The target is a DNA-binding protein from Pseudomonadota.

Target sequence: MHQQSTITPSSFPPLDQETRPTVSTAAAAYYLDRKMQTLHIWACKENGPVRPVRVHGRLAWPVAEIRRVLGVEG

Starting minibinder sequence: MKELEKRKKELVKELNKLMRKIAASSFYELAKKYIEAEEGDEFMEAILEFGYLAEKRASPKLAKEFKKLVRKYVDVMEKMQKIEEANR

All structures and binding outcomes here are predictions from a modelled interface, not measurements.

Round 1 makes the replacements E45Q, L48T and L53Q in the binder's third helix. Glu45 hydrogen-bonds to target Thr25 and His40, Leu48 lies against target His40, Cys44 and Leu59, and Leu53 has no lasting contact. The variant scores far below the starting design, which remains the running best. It cannot be placed reliably on the target. Losing the carboxylate or the leucine's hydrophobic bulk at 48 could be responsible, but the effects are not separable.

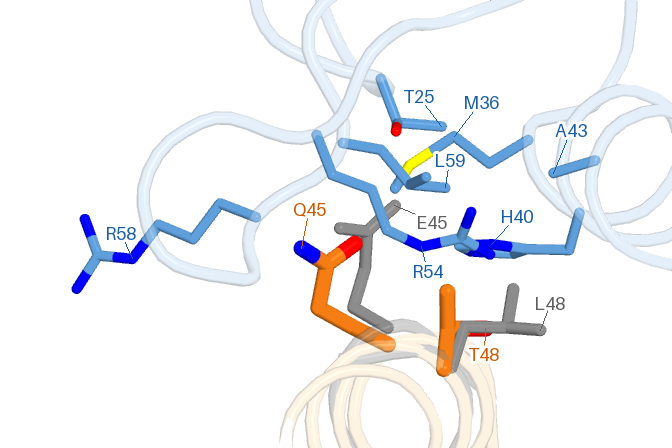
Binder L48T and E45Q near target Thr25, His40 and Leu59, with old side chains gray, new ones orange and target residues blue. Here and below, any dashes link polar atoms that lie close in one sampled model; the text counts only contacts that most of the models share.

Round 2 combines E45N, Y52D and R71A. Besides Glu45, this alters binder Tyr52, which rests on target Arg54 and Gly57, and binder Arg71, which meets target Cys44 and Lys45. The design comes out far behind in the prediction, with no dependable binding geometry. Asparagine may be too short to reach the glutamate's partners, while the other replacements remove packing surface.

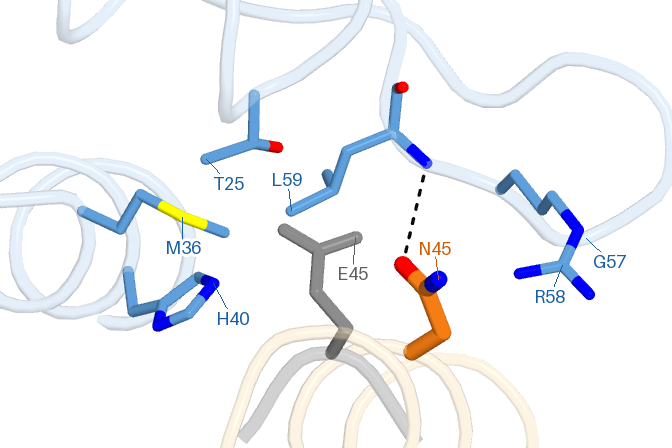
Binder E45N beside target Thr25, Met36 and His40.

In round 3, E45M accompanies D75K and M77T. In the binder's fourth helix, Asp75 forms a salt bridge with target Lys45, and Met77 contacts target Gln37. Predicted binding is far worse, and the docking is too uncertain to interpret. Methionine cannot reproduce the glutamate's hydrogen bonding, and lysine at 75 probably turns an attraction into a repulsion.

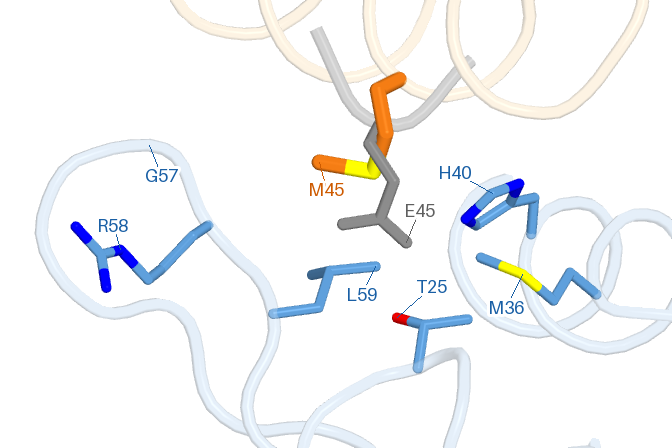
Binder E45M with target Thr25, His40 and Leu59.

Round 4 tests L48V, Y52I and E78D, changing the binder's leucine near target His40, its tyrosine on target Arg54, and Glu78, which touches target Ile41 and pairs with target Lys45. The modelled interface deteriorates. Binder Ile52 and Asp78 keep their predecessors' partners, but Val48 reaches only target Leu59, and binder Glu45 loses its hydrogen bonds. Despite new contacts elsewhere, the shorter valine may leave the centre of the site underfilled.

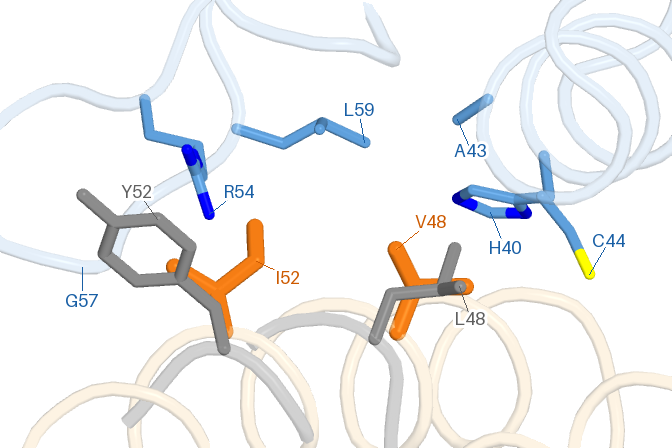
Binder L48V and Y52I among target His40, Arg54, Gly57 and Leu59.

Round 5 brings together M44Y, K56E and E78D. Binder Met44 sits against target His40, Lys56 has no regular partner, and Glu78 bridges to target Lys45. The result scores far below the running best and yields no trustworthy arrangement of the chains. Since Asp78 keeps its contacts in round 4, crowding by the rigid tyrosine ring is a likelier cause, although the charge reversal at 56 may contribute.

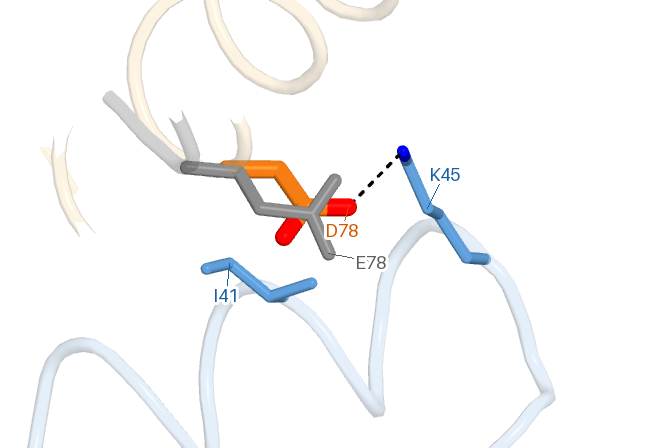
Binder E78D next to target Ile41 and Lys45.

Round 6 introduces E45K, Y52A and L53E, replacing the binder's link to target Thr25 and His40, its ring over target Arg54 and Gly57, and the unengaged Leu53. The variant is predicted to bind worse. The new binder lysine loses the hydrogen bonds and lies near target Arg58, where repulsion is likely. Binder Ala52 retains only target Arg54, and binder Glu53 merely grazes target Gly57, so thinner packing may add to the cost.

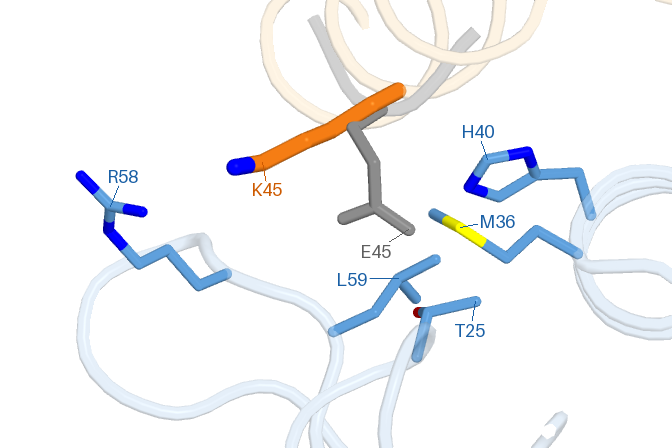
Binder E45K near target Thr25, His40 and Arg58.

Round 7 pairs L53F with Q81E. Binder Leu53 makes no consistent contact, whereas Gln81 hydrogen-bonds to target Gln37 and Thr38. The prediction is essentially level, and the starting design stays. Binder Phe53 reaches target Gly57, but Glu81 bonds only to target Thr38, and binder Leu48 slips off target Cys44 and Leu59. Gains and losses may cancel.

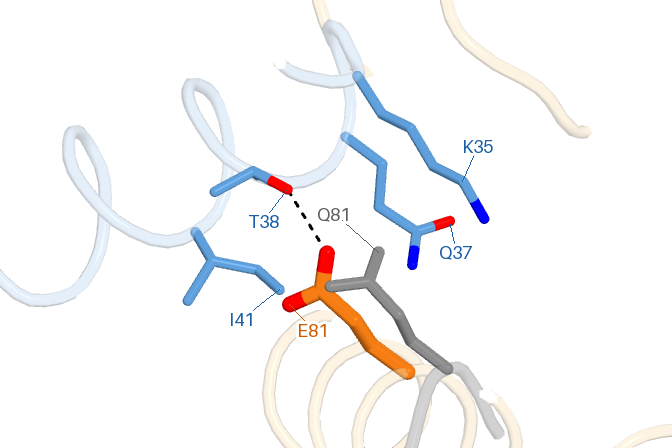
Binder Q81E beside target Gln37 and Thr38.

Round 8 applies K33E and M77L. Lys33, in the binder's second helix, has no stable contact, and binder Met77 meets target Gln37 through packing and a backbone hydrogen bond. This design comes out ahead in the prediction and becomes the running best. Leu77 preserves those interactions, while Glu33 just brushes target Arg58. A negative charge near that arginine plausibly helps, but the contacts change little and neither replacement is tested alone.

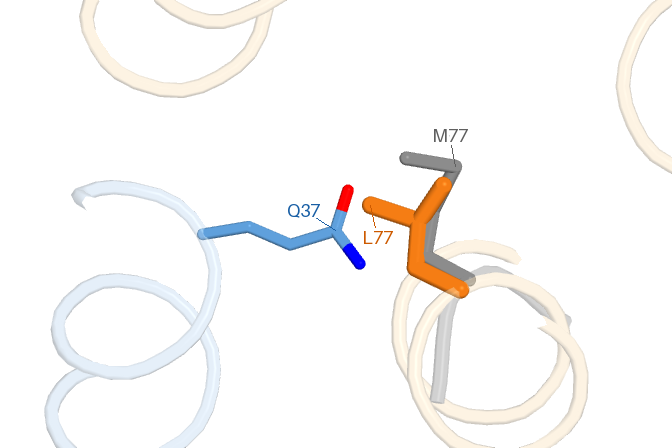
Binder M77L against target Gln37.

Round 9 adds E45G and L48V to that design, in which binder Glu45 bonds to target Thr25 and His40, and binder Leu48 covers target His40 and Cys44. The modelled interface deteriorates sharply, leaving no credible docked structure. Glycine removes the bonding side chain and may loosen the helix, probably compounding valine's shorter reach.

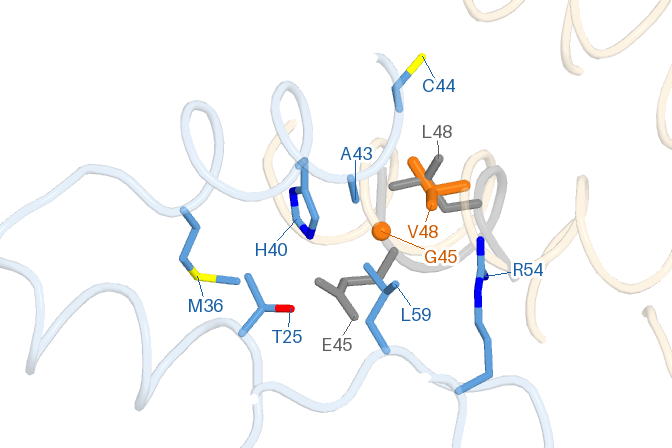
Binder L48V and E45G with target Thr25, His40, Cys44 and Leu59.

Round 10 consists of M44G and V74M. Binder Met44 touches target His40, and binder Val74 touches target Ile41 and Cys44. The variant scores about level with the running best and is not kept. Gly44 scarcely reaches target His40, but Met74 extends to it while retaining the valine's partners. One methionine may be compensating for the loss of the other.

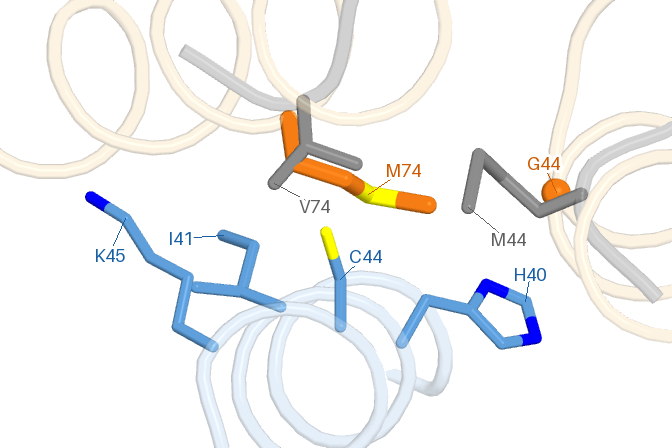
Binder V74M and M44G around target His40, Ile41 and Cys44.

Round 11 makes S25T, E49N and E78D. Binder Ser25 has no steady partner, Glu49 lies along target Gly57 and forms a salt bridge with target Arg58, and binder Glu78 engages target Ile41 and Lys45. The design is predicted to bind better, and all three replacements carry forward. Binder Asn49 gives up the salt bridge but hydrogen-bonds to target Arg54 and the backbone of target Leu59. Its amide, able both to donate and to accept, may suit this strand region. With contacts at binder positions 25 and 78 unchanged, Asn49 is a plausible but unproven source of the gain.

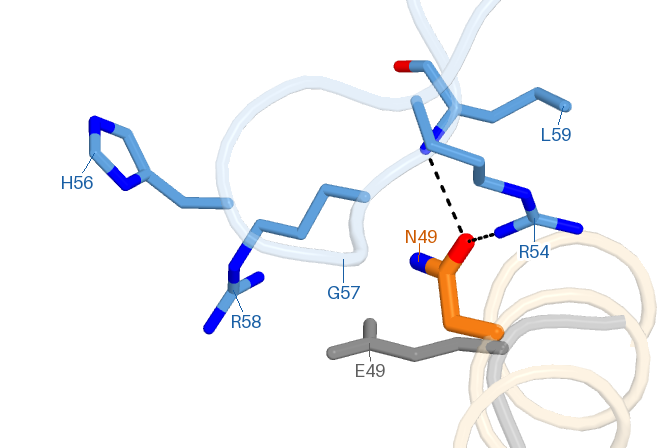
Binder E49N alongside target Arg54, Arg58 and Leu59.

Round 12 combines N16R, S26G and V74M. Binder Asn16 and Ser26 lack persistent contacts, while Val74 now meets target Ile41, Cys44 and Lys45. The modelled interface improves, making this the running best. Binder Met74 trades target Lys45 for His40, and binder Met44 and Glu45 gain packing against target Gln37 and His40, respectively. Unlike in round 10, Met44 is present, so the methionines may enclose the histidine together. Binder Arg16 and Gly26 remain unengaged, though indirect effects are possible.

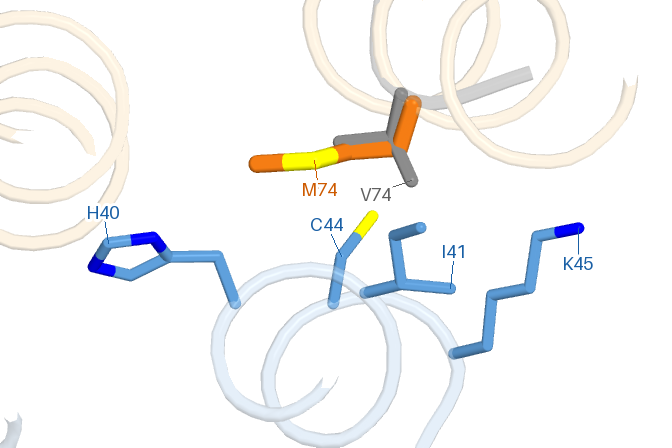
Binder V74M facing target His40, Ile41, Cys44 and Lys45.

Round 13 tests D41Y, M74H and D75W. Binder Asp41 touches target Met36, Met74 spans target His40, Ile41 and Cys44, and binder Asp75 pairs with target Lys45. The variant falls far behind in the prediction. Binder Tyr41 adds contact with target Gln37 and binder His74 keeps the methionine's neighbours, but Trp75 finds no stable partner. Binder Lys82 also ends up near target Lys45. The lost salt bridge is a likely cause, consistent with round 3, although the more polar histidine may also fit poorly.

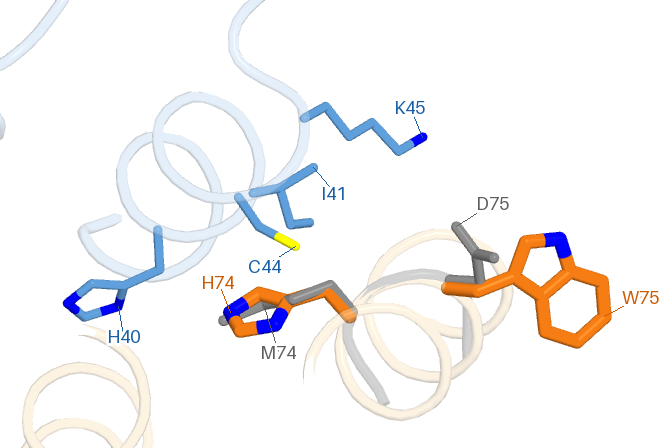
Binder M74H and D75W near target His40, Ile41 and Lys45.

Round 14 introduces Y52Q and R71M. Binder Tyr52 lies over target Arg54 and Gly57, and binder Arg71 contacts target Cys44 and the like-charged Lys45. The design scores below the running best. Both new residues keep those partners, Gln52 adds a hydrogen bond to target Arg54, and Met71 removes the like-charge pairing, so the contacts do not explain the decline. The broad aromatic surface may be worth more than the added bond.

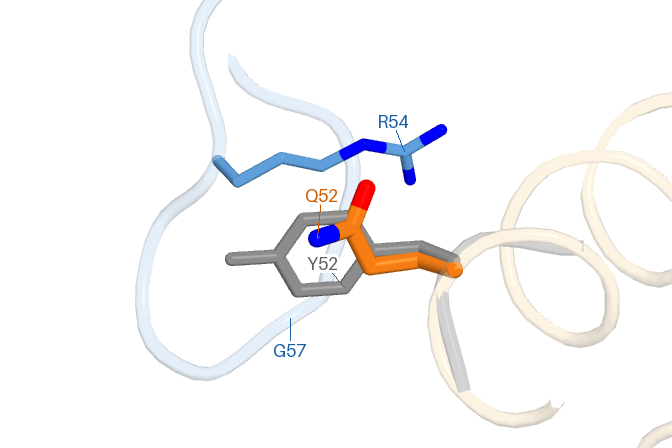
Binder Y52Q with target Arg54 and Gly57.

Round 15 applies K21E, E36Q and R88Q at binder positions with no sustained target contact. Predicted binding is about unchanged, and the running best stands. The new side chains are equally unengaged, which suggests that charge at these sites matters little.

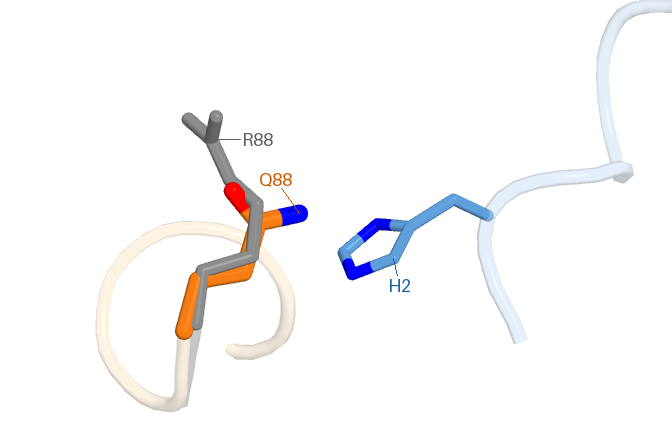
Binder R88Q and target His2, with the old binder superimposed on the new pose.

Round 16 pairs L48D with R71M. Binder Leu48 nestles among target His40, Cys44 and Leu59, and binder Arg71 borders target Cys44 and Lys45. The variant is predicted to bind far worse. Asp48 gains a salt bridge with target Arg54 but leaves target His40 and Cys44. Binder Glu45 loses its bond to target Thr25, and binder Glu33 loses a salt bridge it has by now formed with target Arg58. Met71 keeps its packing, as in the milder decline of round 14, so a charge in a largely hydrophobic spot is the likelier problem.

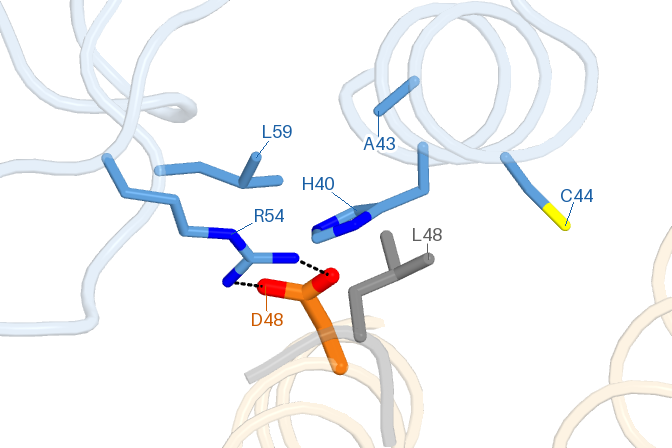
Binder L48D among target His40, Cys44, Arg54 and Leu59.

The overall best is the round 12 design, carrying N16R, S25T, S26G, K33E, E49N, V74M, M77L and E78D. It is predicted to bind far better than the start, with a confidently modelled interface.

Final sequence: MKELEKRKKELVKELRKLMRKIAATGFYELAKEYIEAEEGDEFMEAILNFGYLAEKRASPKLAKEFKKLVRKYMDVLDKMQKIEEANR

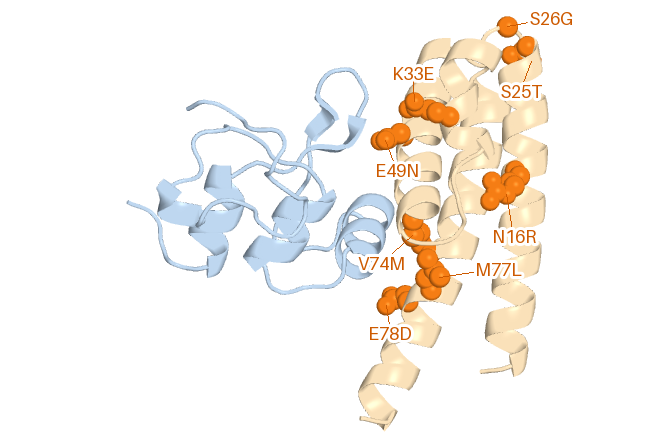
The final complex, with the target pale blue, the binder pale orange and side chains that differ from the start as orange spheres.

The predictions favor hydrophobic side chains with enough reach to surround target His40 and cover nearby Ile41, Cys44 and Leu59. The binder supplies these as Met44, Leu48 and Met74, with Tyr52 laid over target Arg54 and Gly57 and binder Leu77 against target Gln37. Around this packing, they favor matched polar groups: binder Glu45 for target Thr25 and His40, binder Asn49 for target Arg54 and the Leu59 backbone, and binder Gln81 for target Gln37 and Thr38. Acidic residues complement the positive charges, with binder Asp75 and Asp78 at target Lys45 and binder Glu33 at target Arg58.

Because the replacements come in groups, individual preferences remain inferences. Designs fare worse in the predictions when they replace binder Glu45, shorten or charge position 48, remove the ring at 52, put tyrosine at 44 or give up the acid at 75.